Editing a nanobody against endoribonuclease YbeY

The target was endoribonuclease YbeY from candidate phyla bacteria.

Target sequence: MKVNIFNQSDYASVDKKRINSLIRKVVKGEGFQLANLNIVITDNNYLKKLNKMFFKKNRPTNVISFNMDEVCEIYVSRDKVKDTKDLYYYIIHGLLHIIGYDHRNKEEVKIMENKCLKYLEYIK

Starting nanobody, numbered sequentially along the chain: QVQLQESGGGLVQAGGSLRLSCAASGNISSINNAGWYRQAPGKERELVAGILSTGSTLYADSVKGRFTISRDNAKNTVYLQMNSLKPEDTAVYYCAVLARLRYSTGPYENYWGQGTQVTVSS

This is the structural model for those sequences.
């Protein structure tokens, strides 16, 4: 599994080793196979434009996930990140979407949130 | 001021190939994201192919394996190679890019081309 982290924002506190460890923990915990993952740290303006270009819909501006067969990508906005815990939460959230989780109803929301919090405990 | 010029459209027989080009002119630093869209008469515009800032590509299921998007940032140009064309591929094809003006500290902006007609005859 190869993980690449691209920072196209002014957010300085990117611990690539910790992010990689978190991703490996989630993938192993879910029994998911993932060959290539790109994580892009960006801002709300960029995500809004990306949503408009590729999805035609208003989507939450904190995270966008692309599942493209051989590679997956997670775009995370730094604008709502108060500390590194928020960044990790959005990465986990985006990764769970790639794995197949959703939040279309109250039960799915609870499952999604519980898994995000579970994996977030791995990183202090 | 940024202008997009599509080229390479036209009439082609089923099974044939066309290569669309989208050249961005004006004072842009580079193309960050790009996409090709198409709109057939009476239908909504749909994304056909996209290329992300990372270089990763994505395709509509209807064209996967037949179409290839690529980007040449030295020329500020996006390409769509269309092979094994079918009558249902007939549409106006639009290029869209997400780009920033050279030397600008402002946000990236979306730009759209005027469209180029592709007609695939049986």
């Amino acid at each position: 599994m190869k993980v690449n982290i691209f920072n196209q924002s002014d957010y300085a506190s990117v611990d690539k080793k910790r992010i990689n460890s978190l991703i490996r923990k989630v993938v192993k915990g879910e029994g998911f196979q993932l060959a290539n993952l790109n994580i892009v740290i960006t801002d709300n303006n960029y995500l809004k434009k990306l949503n408009k270009m590729f999805f035609k819909k208003n989507r939450p501006t904190n995270v966008i996930s692309f599942n493209m067969d051989e590679v997956c990508e997670i775009y995370v906005s730094r604008d709502k990140v108060k500390d590194t815990k928020d960044l990790y939460y959005y990465i986990i959230h985006g990764l769970l979407h790639i794995i197949g989780y959703d939040h279309r109803n109250k039960e799915e929301v609870k499952i999604m949130e519980n898994k995000c919090l579970k994996y977030l405990e791995y990183i202090k | 001021q940024v202008q997009l010029q599509e080229s390479g459209g036209g009439l082609v027989q089923a099974g044939g190939s066309l290569r669309l080009s989208c050249a961005a002119s004006g004072n842009i630093s580079s193309i960050n994201n790009a996409g090709w869209y198409r709109q057939a008469p009476g239908k909504e515009r749909e994304l056909v192919a996209g290329i992300l800032s990372t270089g990763s590509t994505l395709y509509a299921d209807s064209v996967k394996g037949r179409f290839t998007i690529s980007r040449d940032n030295a020329k500020n140009t996006v390409y769509l190679q269309m092979n094994s064309l079918k009558p249902e591929d007939t549409a106006v094809y639009y290029c869209a890019v997400l780009a920033r003006l050279r030397y600008s500290t402002g946000p990236y902006e979306n730009y759209w081309g005027q469209g180029t007609q592709v007609t695939v005859s049986s």

All structures and binding changes here were predicted computationally, and none was measured.

Round 1 made the nanobody edits Asn32Asp in CDR1 and Gly106Pro and Tyr108Phe in CDR3. Asn32 and Tyr108 had rested against target Tyr46, with hydrogen bonds from Asn32 to that tyrosine and from the Tyr108 backbone to target Lys49. Gly106 had no lasting contact. The modelled interaction got stronger, and this became the current lead. Asp32 kept the hydrogen bond, Phe108 lay against target Asn45, Tyr46 and Lys49, and Pro106 stayed clear. Binder Ser53 switched its hydrogen bond from target Tyr46 to Gln8, and binder Asn110 gained one to the target Lys49 backbone. Broader packing along this helix may have helped, but no edit was isolated.

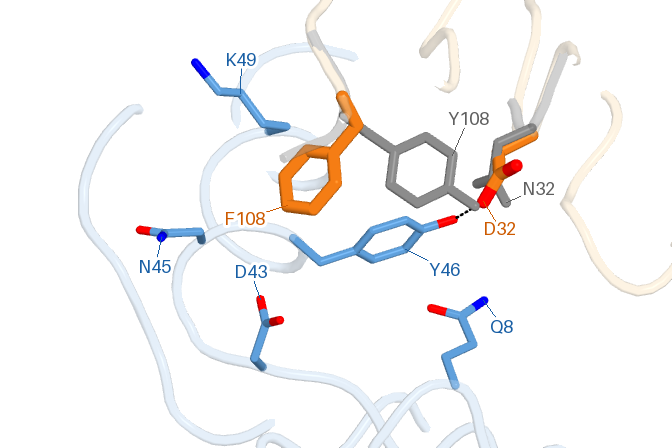
Tyr108Phe and Asn32Asp near target Asn45, Tyr46 and Lys49, with old side chains gray, new ones orange and target residues blue. These views use one predicted model apiece and draw its polar contacts as dashes; a bond that most other predictions lack is treated as absent in the text.

Round 2 combined Asp32Asn and Ala34Leu in CDR1 with Leu52Asp and Ser56Pro in CDR2. Asp32 had bonded to target Tyr46, and Ala34 had grazed target Phe54. Leu52 had covered target Phe54, Phe66 and Met68, while Ser56 touched target Met68 and hydrogen-bonded to Glu73. The modelled interaction became far weaker. The variant could not be placed reliably, though a charge facing a hydrophobic patch and a proline constraining the loop were both plausible causes.

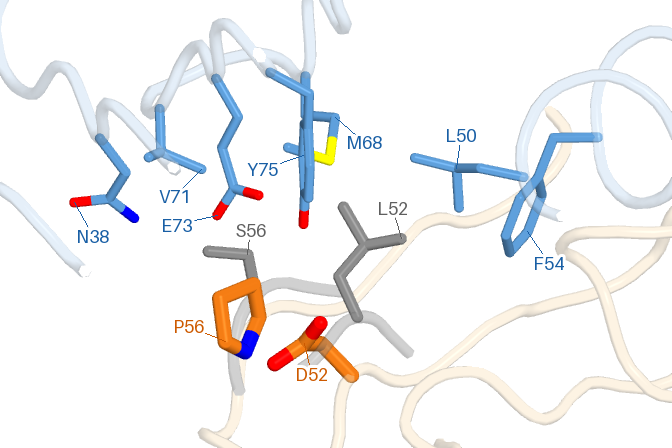
Leu52Asp and Ser56Pro overlaid on the earlier pose, near target Phe54, Met68 and Glu73.

Round 3 tried Asn33Ser, Thr54Met, Leu58Val and Arg100Leu, spanning all three CDRs. Asn33 had hydrogen-bonded to target Tyr46 and touched Phe54, and Thr54 had met target Phe6 and hydrogen-bonded to Glu73. Leu58 had contacted target Phe66 and Met68, while Arg100 only skimmed target Gln8 and Tyr46. Together they weakened the modelled interaction. Ser33 made only faint contacts, Met54 lost the hydrogen bond, the shorter Val58 lost target Phe66, and Leu100 had no stable partner. The CDR2 losses offered a possible explanation.

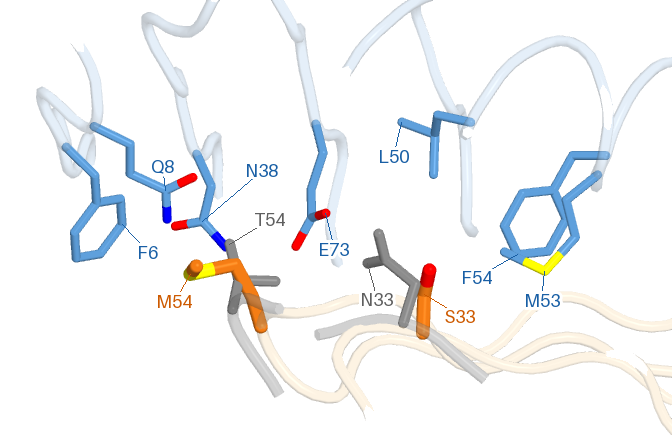
Thr54Met and Asn33Ser with target Phe6, Met53, Phe54 and Glu73.

Round 4 put Arg100Leu, Phe108Asp and Asn110Asp into CDR3. Arg100 had been peripheral, whereas Phe108 covered target Asn45, Tyr46 and Lys49, and Asn110 bonded to that lysine's backbone. The result was a much weaker modelled interaction. Both aspartates hardly reached the target, and Leu100 stayed clear. Binder Leu98 also lost target Tyr46, and binder Glu109 lost its salt bridge to target Lys49. Removing the aromatic ring may have loosened the whole loop.

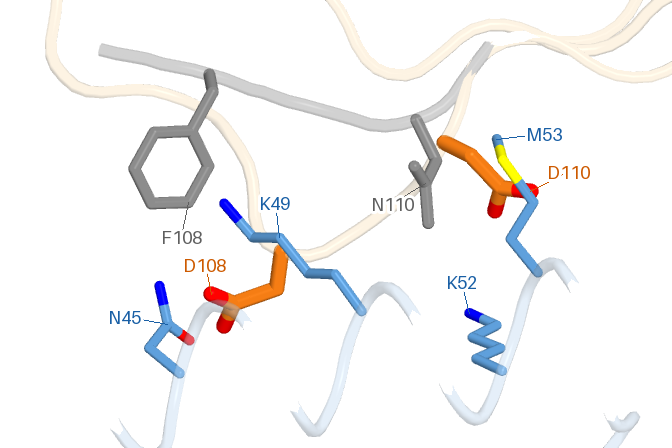
Phe108Asp and Asn110Asp near target Asn45, Lys49, Lys52 and Met53, with the old binder overlaid on the new pose.

Round 5 brought Asp32Glu, Leu52Val and Ser56Pro. The old residues had respectively engaged target Tyr46, the Phe54, Phe66 and Met68 patch, and Met68 with Glu73. The modelled interaction weakened sharply, leaving no dependable pose. Ser56Pro, shared with round 2, was a suspect, but both rounds also replaced Leu52 and Asp32.

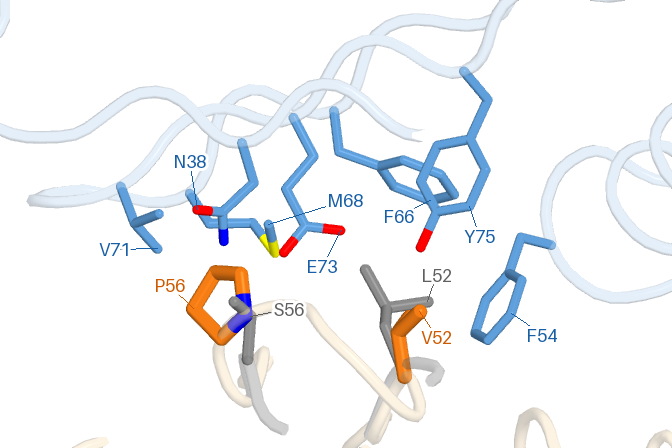
Leu52Val and Ser56Pro overlaid on the earlier pose, beside target Phe54, Phe66, Met68 and Glu73.

Round 6 was the single CDR3 edit Glu109Asp, shortening a residue that formed a salt bridge with target Lys49. The modelled interaction stayed about the same, and the edit was not kept. Asp109 made the same bridge, so either length apparently served.

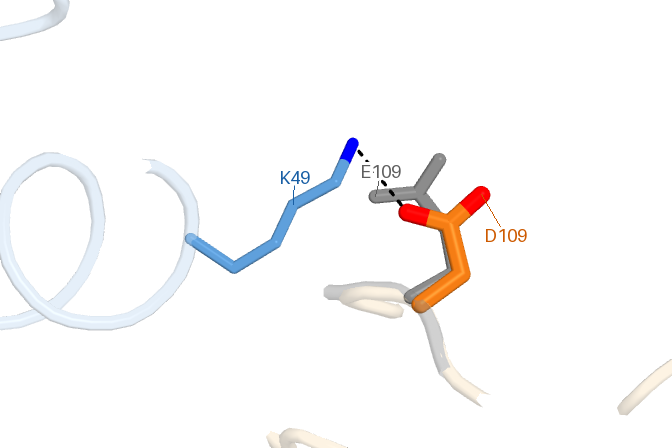
Glu109Asp beside target Lys49.

Round 7 replaced the same salt-bridging residue through Glu109Trp. The modelled interaction got weaker. Tryptophan merely brushed target Lys49, which, taken with round 6, suggested that the negative charge was useful here.

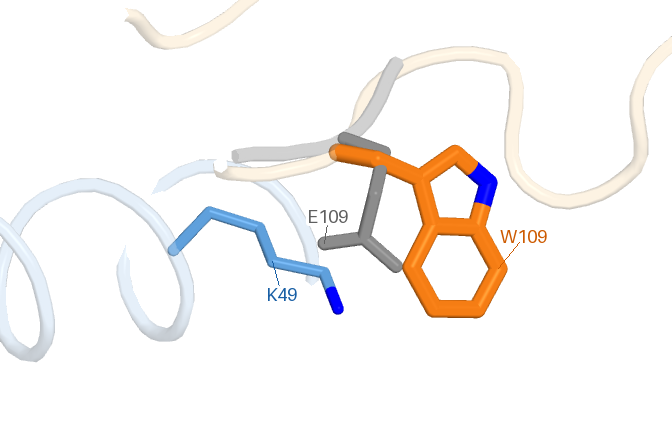
Glu109Trp beside target Lys49.

Round 8 tested Thr54Met alone, where threonine had touched target Phe6 and hydrogen-bonded to Glu73. This gave a weaker modelled interaction. Methionine touched both and added target Asn38, but made no hydrogen bond, while binder Ser53 moved its bond from target Gln8 to Tyr75. Extra packing seemingly could not replace a hydroxyl paired with a carboxylate.

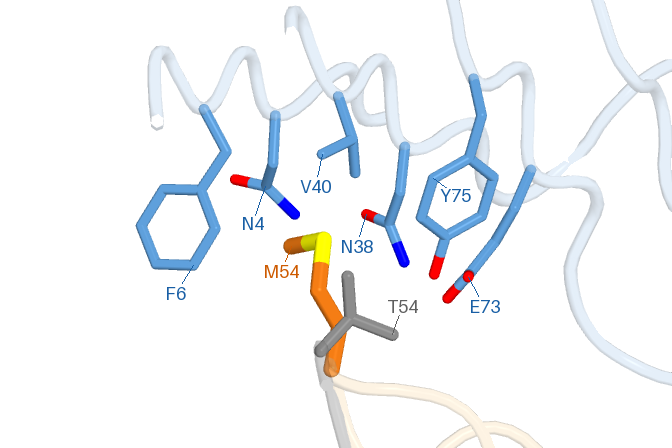
Thr54Met among target Phe6, Asn38, Glu73 and Tyr75.

Round 9 joined Thr54Lys, Ser56Lys and Leu58Phe in CDR2 with Ala96Phe in CDR3. Thr54 and Ser56 had both bonded to target Glu73, Leu58 had rested on target Phe66 and Met68, and Ala96 had just reached target Met53. The modelled interaction came out far weaker, with no trustworthy placement. Although lysines might seem to suit a glutamate, four larger side chains may have overcrowded the surface.

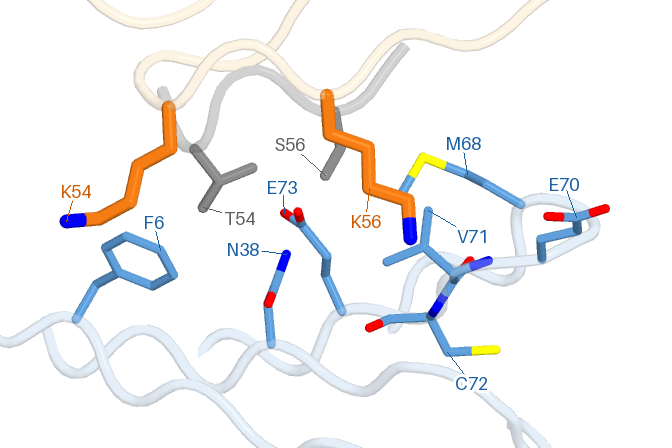
Thr54Lys and Ser56Lys overlaid on the earlier pose, near target Phe6, Met68 and Glu73.

Round 10 changed CDR3 with Leu98Tyr, Phe108Glu and Asn110Tyr. All three old residues had contacted target Lys49, with Leu98 and Phe108 also against target Tyr46. These edits made the modelled interaction weaker. Tyr98 kept leucine's partners, Glu108 made only a backbone hydrogen bond to target Lys49, and Tyr110 touched target Lys49 and Met53 without the former hydrogen bond. Binder Asn33 lost target Phe54. As in round 4, trading the ring at 108 for an acid may have been costly.

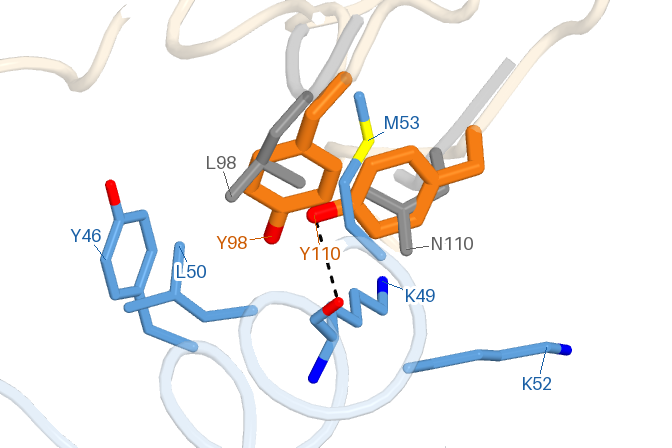
Asn110Tyr and Leu98Tyr with target Tyr46, Lys49 and Met53.

Round 11 made only Leu98Trp, where leucine had sat against target Tyr46 and Lys49. The modelled interaction was much weaker, and no reliable pose emerged. Tyrosine had kept those contacts, so the larger indole perhaps exceeded the available room.

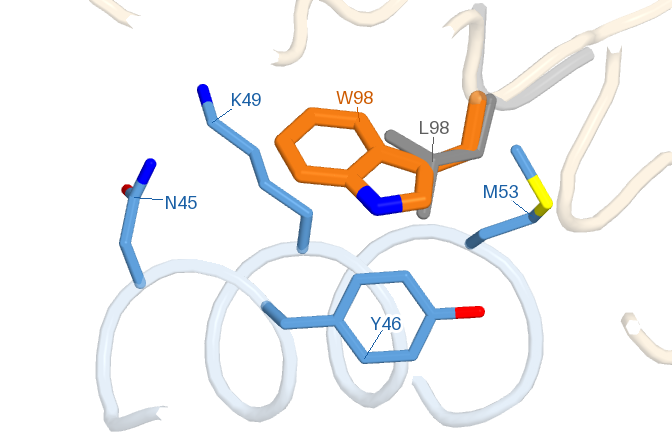
Leu98Trp near target Asn45, Tyr46, Lys49 and Met53.

Round 12 took Asn33Ser alone, replacing a residue that bonded to target Tyr46 and touched Phe54. The modelled interaction strengthened, making this the current lead. Ser33 kept target Phe54 but not the hydrogen bond. Binder Leu98 gained target Met53 and binder Pro106 gained target Asn45, while binder Phe108 lost target Asn45 and Lys49 and binder Ser53 lost its bond to target Gln8. These mixed changes did not clearly explain the gain, though a smaller residue may have let the loops settle. In round 3, the accompanying edits had probably masked the benefit.

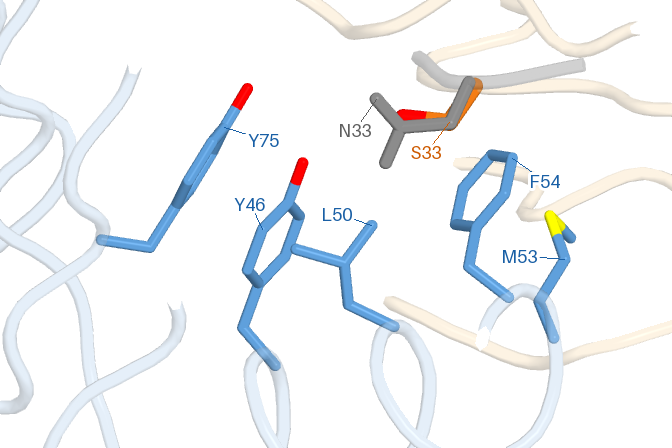
Asn33Ser among target Tyr46, Leu50, Met53 and Phe54.

Round 13 introduced Ser33Ala, Ser53Pro, Leu98Ile and Asn110Asp. Ser33 had touched target Phe54, and Ser53 had only grazed target Gln8, Tyr46 and Tyr75. Leu98 had met target Tyr46, Lys49 and Met53, and Asn110 had bonded to that lysine's backbone. A stronger modelled interaction carried all four into the current lead. Ala33 made little contact, but Pro53 lay against target Tyr46 and Tyr75, Ile98 added target Leu50, and Asp110 formed salt bridges with target Lys49 and Lys52. Binder framework Tyr37 gained packing against target Met53. Hydrophobic fit and charge pairing may both have contributed. Asp110 had formed no such bridges in round 4, so its role likely depended on neighbours such as Phe108.

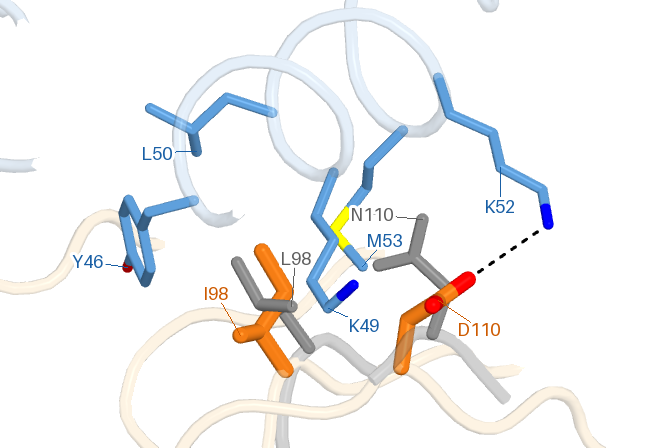
Leu98Ile and Asn110Asp with target Tyr46, Lys49, Leu50, Lys52 and Met53.

Round 14 applied Asp32Thr, Ser56Tyr, Leu58Ile and Pro106Leu. Asp32 had engaged target Tyr46, Ser56 target Met68 and Glu73, Leu58 target Phe54, Phe66 and Met68, and Pro106 target Asn45. The modelled interaction turned weaker. Thr32 preserved its contacts, but Tyr56 traded the bond to target Glu73 for contact with Val71, Ile58 lost target Phe66, and Leu106 disengaged. The CDR2 losses resembled those in round 3 and may have been responsible.

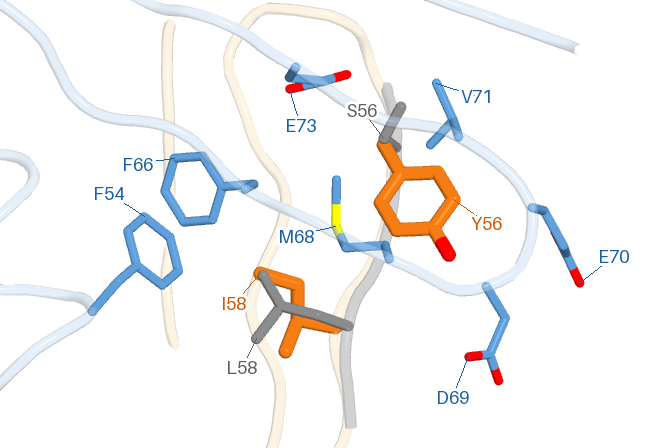
Ser56Tyr and Leu58Ile near target Phe54, Phe66, Met68, Val71 and Glu73.

Round 15 combined Asp32Tyr with Gly50Phe and Ser56Leu in CDR2. Asp32 and Ser56 had hydrogen-bonded to target Tyr46 and Glu73 respectively, and Gly50 had scarcely met target Phe54. The modelled interaction got far weaker. Both hydrogen bonds disappeared, although Tyr32 and Leu56 still touched the target. Phe50 reached target Leu50 and Met53, and binder Ala96 also met that methionine, but binder Leu52 lost target Phe54. The added bulk probably disturbed the existing fit.

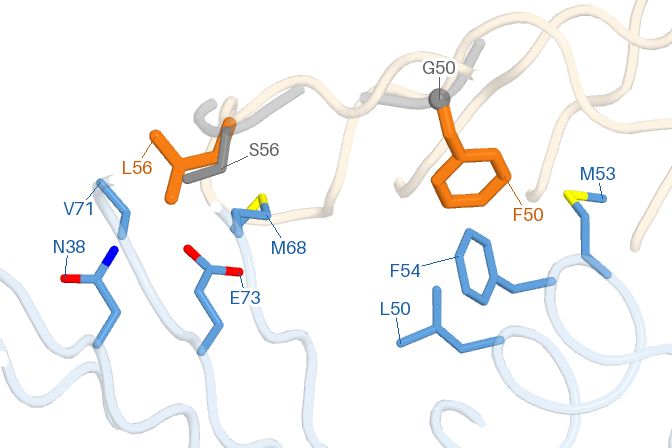
Ser56Leu and Gly50Phe with target Leu50, Met53, Phe54, Met68 and Glu73.

The best design came from round 13, with a far stronger modelled interaction than the start. It carried Asn32Asp, Asn33Ala, Ser53Pro, Leu98Ile, Gly106Pro, Tyr108Phe and Asn110Asp.

Final nanobody: QVQLQESGGGLVQAGGSLRLSCAASGNISSIDAAGWYRQAPGKERELVAGILPTGSTLYADSVKGRFTISRDNAKNTVYLQMNSLKPEDTAVYYCAVIARLRYSTPPFEDYWGQGTQVTVSS

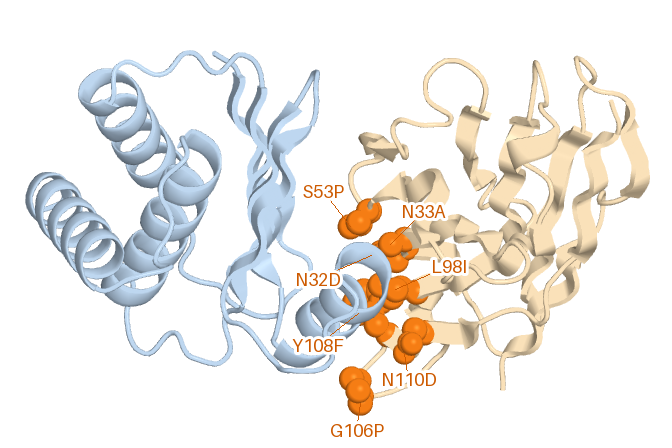
The whole final complex, with the target pale blue, the binder pale orange and side chains that differ from the start as orange spheres.

The predictions favored binder leucines at 52 and 58 over the target's Phe54, Phe66 and Met68 patch, with small hydroxyl residues at binder 54 and 56 bonding to target Glu73. Around target Tyr46 and its helix, they favored a binder with a hydrogen-bonding residue at 32, a small one at 33, proline at 53, a medium aliphatic at 98 and phenylalanine at 108, although several of these were only tested in combination. An acid at binder 109 or 110 suited target Lys49, with 110 also reaching target Lys52. Binder framework residues Tyr37, Arg45, Leu47 and Lys64, never edited, met target Met53, Lys56, Phe54 and Asp69 respectively. The predictions went against tryptophan at binder 98 or 109, and against designs that replaced Leu52, put an acid at 108, or exchanged the hydroxyls at 54 and 56 for bulk or proline.